The starting design was an 84-residue helical minibinder, and the modelling could not place it on its target with any confidence. That target was a helix-turn-helix transcriptional regulator from Fusobacterium, possibly a single domain of the protein. No binding was measured, and every structure and outcome described here was computed.

Target sequence: MKGDLSKFLAIKRIENNENLFDMARKLDISIAYLSSIENGKREIPRDFFEKIKKNYNLNLSEEEKLKKIISYTKKIVIDMKELSEDRKDISLRYARKIQSLSEEKLRKLREILWEEENDDDFE

Starting design: SDRIARAQAELDRRVDEIAAGALSEDDLERLSDLALAALDRVWDWIDEVEEEEPDEERVARLRRRADEAFDRVFERIERLRAAQ

Predicted structure:
């Protein structure tokens, strides 16, 4: 199944009347490597955003979208060793539940997390 | 290894079959999709090899061979598309 990066790159190829081979050539990478990045089989290289920006003249909206897509492909690891029991429990429940939370519950979680950001003010 | 070579040979045979018959844009798109699917299976296999016996040098060689083999297949597909 195609992810967000694959969809973004496919749109750029269509807009420029290119196939996968044309894009790989413009980016100066192999077709196999580009396909592996698109399919999530290899990590997105650090310079990938700049390569796309250089070759495709992204507007600001497209730049923000690509940065978001790249950031969402990263794994986040929670090291539990130093966490209190309550924090360990919440972390495990979060990992299990995040994909299935209702929109109402997700909104409430978002409110809590943004509220914690405000509570980080000076003491 | 033999697995990468078998995948390349099967794709090359399909390229030959399409080149010998009446080519259509649908045929070339389908062949491209088959090549990408085969590449995914080869990568999955290489991942399994690495998990069973971690050997960085062997895995790197397998990945290079897969890249070279599939790039050749994709180049052939591009040449057929340009000939249309």
């Amino acid at each position: 199944m195609k992810g967000d990066l694959s969809k973004f790159l496919a749109i750029k190829r269509i807009e420029n009347n290119e196939n996968l081979f044309d894009m790989a050539r413009k980016l100066d990478i192999s077709i196999a490597y580009l396909s592996s990045i698109e399919n999530g089989k290899r990590e997105i290289p650090r310079d990938f955003f700049e390569k796309i920006k250089k070759n495709y003249n992204l507007n600001l909206s497209e730049e923000e979208k690509l940065k978001k897509i790249i950031s969402y492909t990263k794994k986040i690891v929670i090291d539990m060793k130093e966490l209190s029991e309550d924090r360990k429990d919440i972390s495990l429940r979060y990992a299990r539940k995040i994909q299935s939370l209702s929109e109402e519950k997700l909104r409430k979680l978002r409110e809590i997390l943004w509220e914690e950001e405000n509570d980080d003010d000076f003491e | 290894s033999d697995r990468i070579a078998r995948a390349q040979a099967e794709l090359d045979r399909r390229v030959d079959e399409i080149a010998a018959g009446a080519l259509s844009e649908d045929d070339l798109e389908r062949l491209s999709d088959l090549a990408l699917a085969a590449l995914d299976r080869v990568w999955d296999w290489i991942d399994e090899v690495e998990e069973e016996e971690p050997d960085e040098e062997r895995v790197a060689r397998l990945r290079r061979r897969a890249d070279e083999a599939f790039d050749r297949v994709f180049e052939r597909i591009e040449r057929l598309r340009a000939a249309q």

Each variant was built on, and compared with, the best design up to that point, called the reference.

## Variant 1: D44E

As a result of D44E, predicted affinity fell. The mutation lengthened an acidic side chain on binder helix 2. Neither design had a reliable pose, so no contact could explain the difference, and the starting design remained the reference.

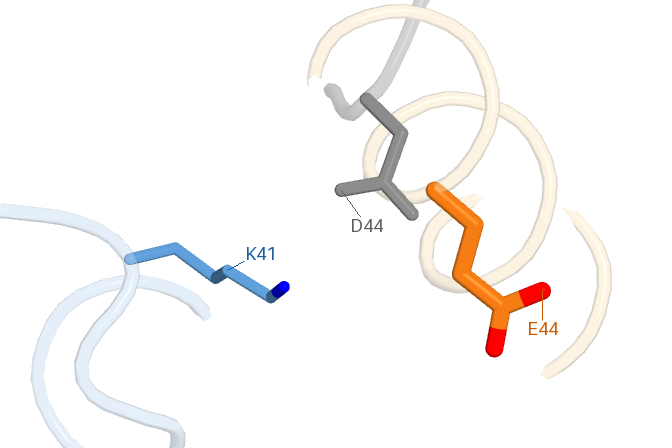
D44E near target K41, with the old side chain in gray, the new one in orange and the target residue in blue. Only one of the repeated predictions is pictured each time, with dashes for its possible hydrogen bonds; the text goes by what most predictions agree on, which may be fewer bonds.

## Variant 2: R63E

The predicted effect of R63E was much stronger binding. With this charge reversal on helix 3, the binder took up a defined pose, in which E63 rested against target K41. Since K41 and its neighbor R42 are basic, arginine had plausibly been repelled where glutamate was welcome. R63E became the reference.

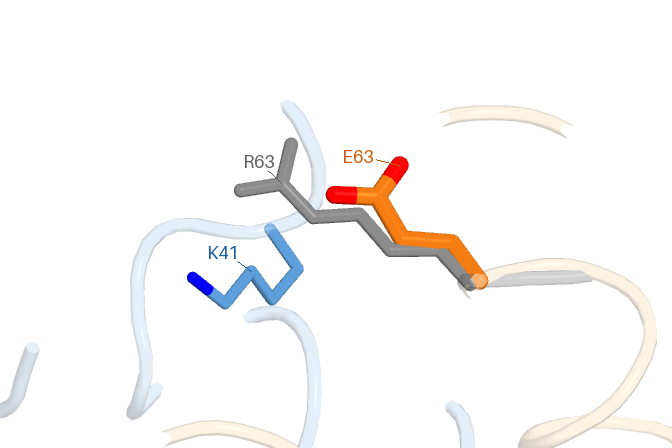
R63E and target K41, with the old binder superposed on the new pose.

## Variant 3: W43F

Once W43F was made, the binder was predicted to grip more loosely than the reference. W43, on helix 2, had hydrogen-bonded to target S35 and lain against S36, N39 and K41. Phenylalanine, which lacks the indole NH, touched only K41 and R42. Binder D44 gained a salt bridge to K41 and E63 reached R42, but binder S32 and L36 left target F21, and D40 lost its salt bridge to target K2. Tryptophan, which was retained, appeared to hold the whole helix in position.

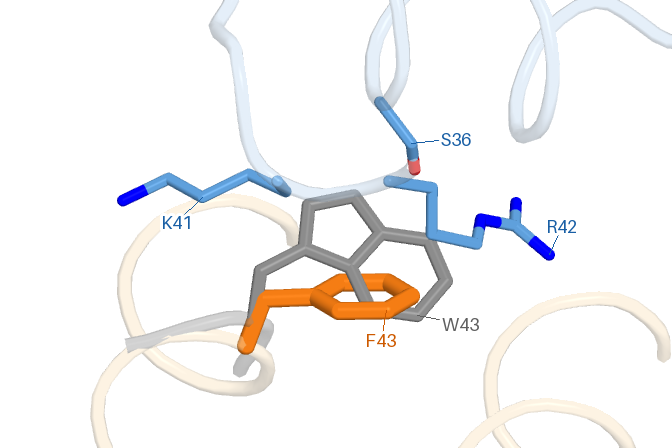
W43F with target S36, K41 and R42, the old binder overlaid on the new pose.

## Variant 4: D47A

The modelled grip of the D47A variant loosened. D47, further along helix 2, had formed a salt bridge with target K41 and a hydrogen bond to the M1 backbone, whereas alanine made no lasting contact. Binder D44 took over the bridge and W43 reached target R42, but L36 lost target F21, D40 lost K2 and W43 lost its bond to S35. D47 thus seemed to steady its neighbors, and it was kept.

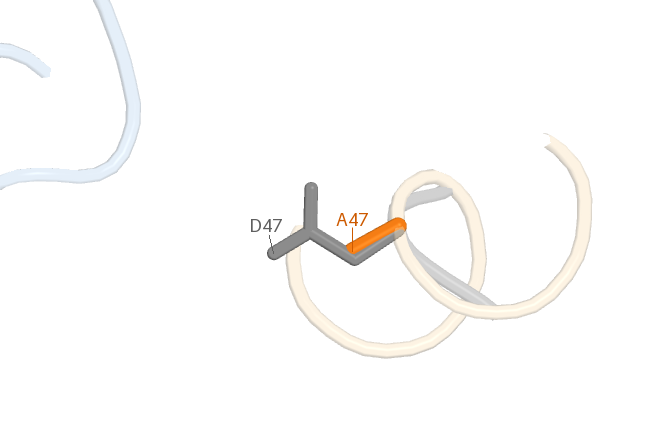
D47A, with the old binder overlaid on the new pose and no target residue near enough to draw.

## Variant 5: E78D

The computed effect of E78D was detrimental. E78, on helix 3, had paired with target R25 while lying against F21 and I31. The shorter aspartate kept the salt bridge but not the packing, and binder D47 lost its bond to the target M1 backbone. Charge alone was evidently not enough, and the mutation was dropped.

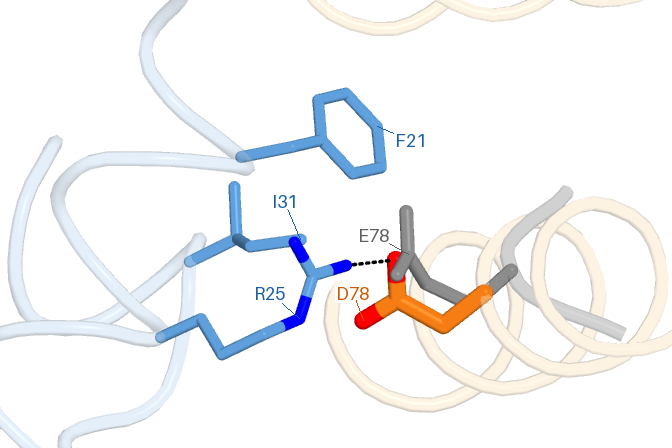
E78D beside target F21, R25 and I31.

## Variant 6: E78G

For predicted binding, E78G was unfavorable. Removing the side chain gave up both the salt bridge to target R25 and the packing on F21 and I31. Glycine also tends to destabilize helices, which may have added to the cost. The reference was unchanged.

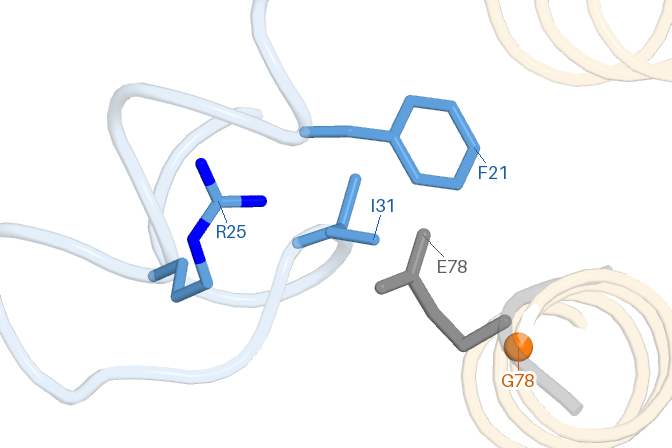
E78G with target F21, R25 and I31.

## Variant 7: E78R

As a result of E78R, much of the predicted affinity was lost. The binder no longer had a dependable pose. Arginine put a positive charge where glutamate had paired with target R25, and repulsion would explain why this was more damaging than shortening or removing the side chain. E78 was retained.

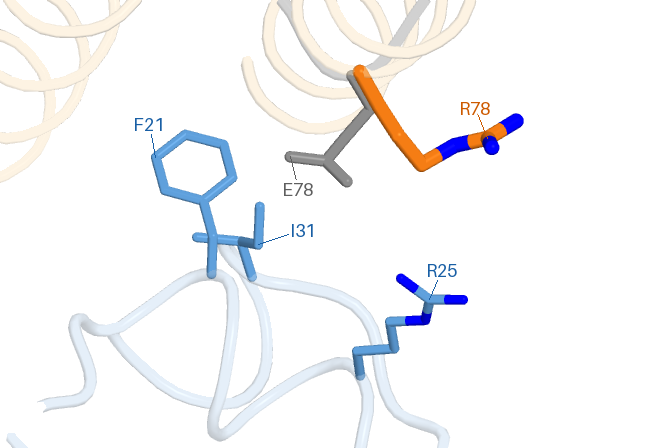
E78R shown with target F21, R25 and I31.

## Variant 8: D40R

The expected effect of D40R was far weaker binding. D40, on helix 2, had formed a salt bridge with target K2 and a hydrogen bond with N39; with arginine, the complex could not be modelled confidently. Both the greater length and a like charge near K2 could have contributed. The mutation was discarded.

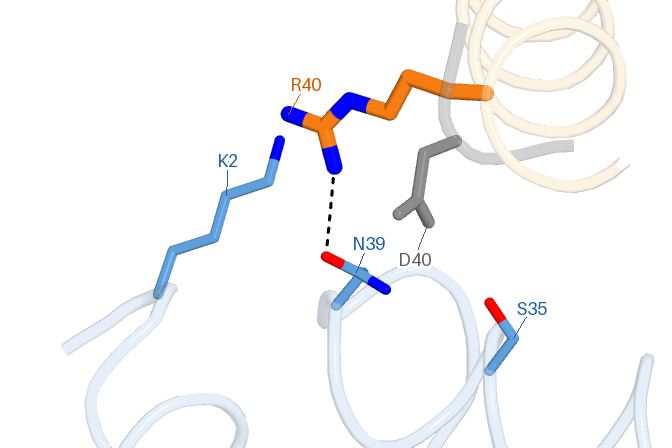
D40R among target K2, S35 and N39.

## Variant 9: I77F

Once I77F was made, the binder was expected to hold the target less tightly than the reference. Both residues at this helix 3 position touched target F21, but with phenylalanine present, binder E78 no longer did. The larger ring may have crowded its neighbor off the shared surface. I77 stayed.

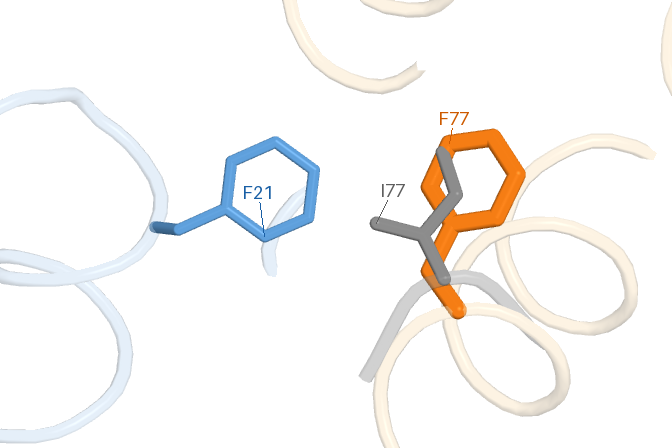
I77F next to target F21.

## Variant 10: S32Q

The predicted grip of the S32Q variant tightened. On helix 2, serine had simply rested against target F21. Glutamine preserved that contact and added a hydrogen bond to target N19, presumably because its longer chain brought an amide within reach. The reference now carried S32Q+R63E.

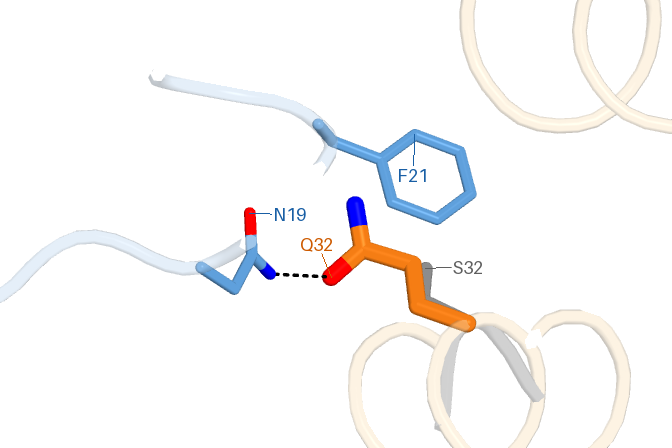
S32Q with target N19 and F21.

## Variant 11: D40E

The computed effect of D40E was strongly detrimental. Aspartate had bridged to target K2, but glutamate left the binder without a well-defined pose despite having the same charge. This suggested that side-chain length and geometry mattered here, and that charge need not have been the only problem with D40R. D40 was kept.

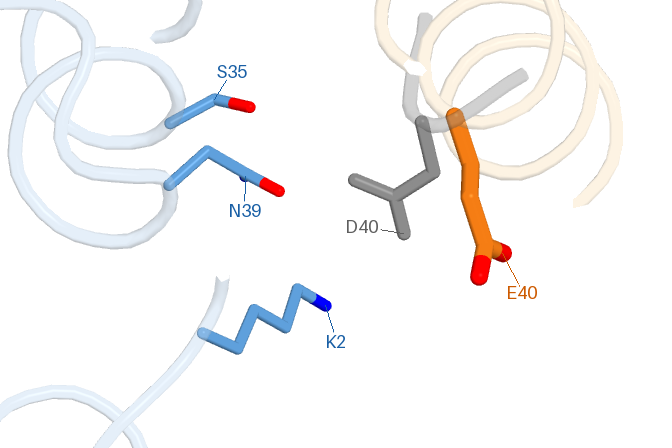
D40E with target K2, S35 and N39, the variant superposed on the earlier design's pose.

## Variant 12: E63Q

For predicted binding, E63Q was very harmful. E63 had lain against target K41, and with glutamine, similar in size but neutral, the pose became uncertain. The benefit of R63E therefore probably depended on supplying a negative charge as well as removing a positive one, although E63 showed no salt bridge. Glutamate was retained.

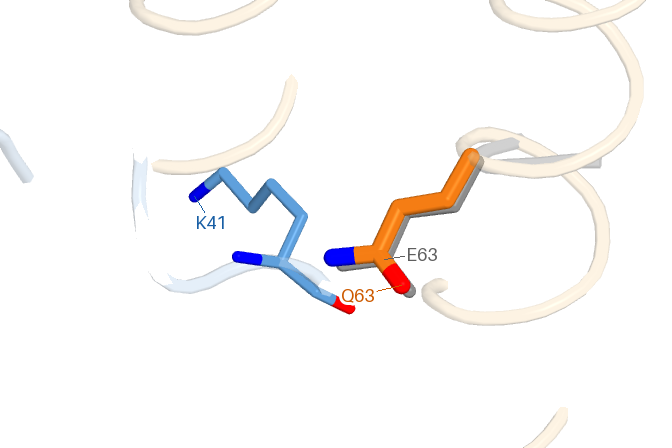
E63Q and target K41, with the variant placed on the earlier design's pose.

## Variant 13: D71S

As a result of D71S, predicted affinity dropped sharply. D71, on helix 3, had hydrogen-bonded to target S30. Serine merely grazed A32, and binder L39 lost its own contact with that residue. Serine was probably too short to replace the carboxylate, though these changes only partly explained so large a loss. The reference stood.

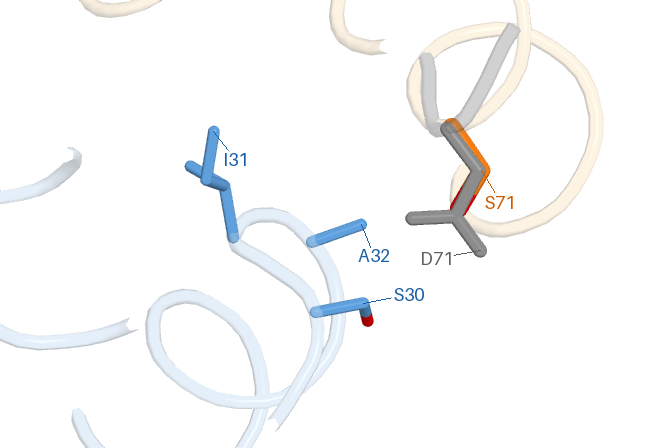
D71S facing target S30, I31 and A32.

## Variant 14: D67E

The predicted effect of D67E was stronger binding. D67, on helix 3, had formed a salt bridge with target R42. Glutamate kept it, packed against A32 and S36, and hydrogen-bonded to S36, while binder D71 gained a bond to the target A32 backbone. The extra methylene apparently let one side chain serve both the basic loop and the adjacent target helix. The reference became S32Q+R63E+D67E.

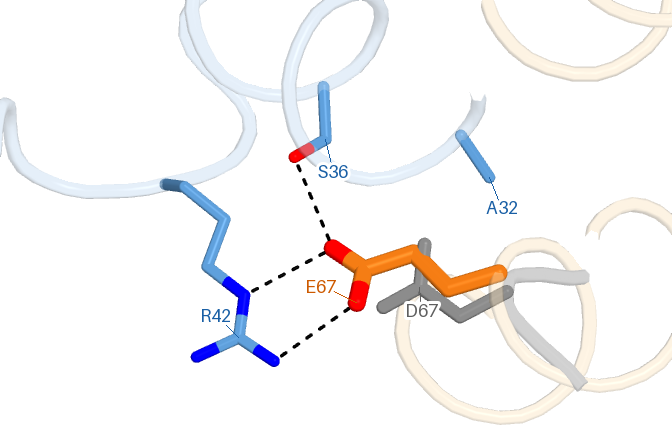
D67E with target A32, S36 and R42.

## Variant 15: E67Q

Once E67Q was made, the binder was predicted to grip far more loosely than the reference. The salt bridge to target R42 gave way to a hydrogen bond, and the side chain left S36 to lie against A32 and Y33. Binder D40 also lost its bridge to target K2. Glutamate's length seemed useful only together with its charge, and E67 was kept.

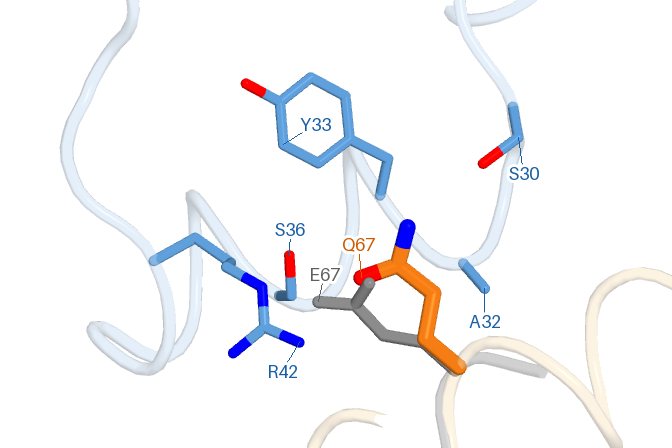
E67Q amid target S30, A32, Y33, S36 and R42.

## Variant 16: D40W

The modelled grip of the D40W variant loosened. Tryptophan leaned against target K2 in place of the salt bridge, so the mutation was not adopted. Every larger residue tried here fared worse than aspartate, but the contacts did not explain why the bulkiest cost less than glutamate or arginine.

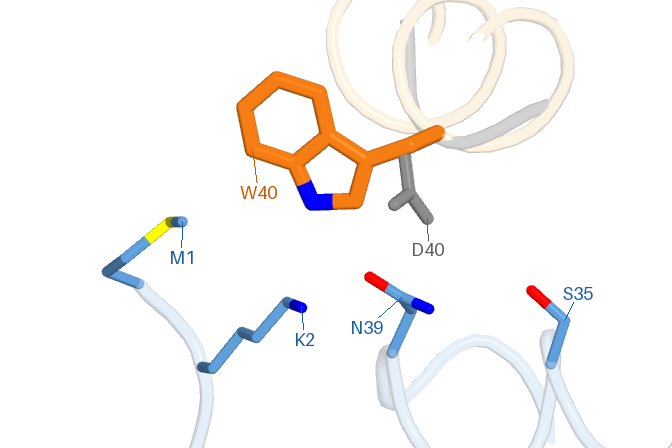
D40W with target M1, K2, S35 and N39.

## The final design and what the target favored

The best design overall was S32Q+R63E+D67E. It had a confidently modelled interface and was predicted to bind far better than the starting design.

Final design: SDRIARAQAELDRRVDEIAAGALSEDDLERLQDLALAALDRVWDWIDEVEEEEPDEERVARLERRAEEAFDRVFERIERLRAAQ

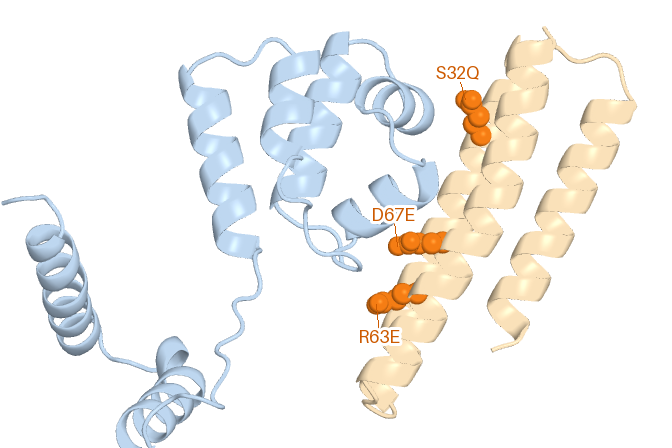
The final complex, with the target in pale blue, the binder in pale orange and the side chains that differ from the start as orange spheres.

The predictions favored acidic side chains on binder helices 2 and 3, facing the target's basic residues: D40 at K2, D47 and E63 at K41, E67 at R42 and E78 at R25. Length mattered too, with aspartate preferred at position 40 and glutamate at 67 and 78. Hydrogen bonds to the target came from a long amide at binder Q32 (to N19), the indole of W43 (to S35) and the carboxylate of D71 (to S30 and the A32 backbone).

Nonpolar binder residues L36, L39, F74 and I77 covered the target surface formed by L20, F21, I31 and A32; of these, only I77 was varied. Binder R64 and R81 sat near like charges on target R42 and R25 and were untested, although R64 also bonded to the K41 backbone.

The predictions argued against arginine at binder positions 40, 63 and 78, neutral amides at 63 and 67, larger side chains at 40 and 77, and smaller ones at 43, 47, 71 and 78.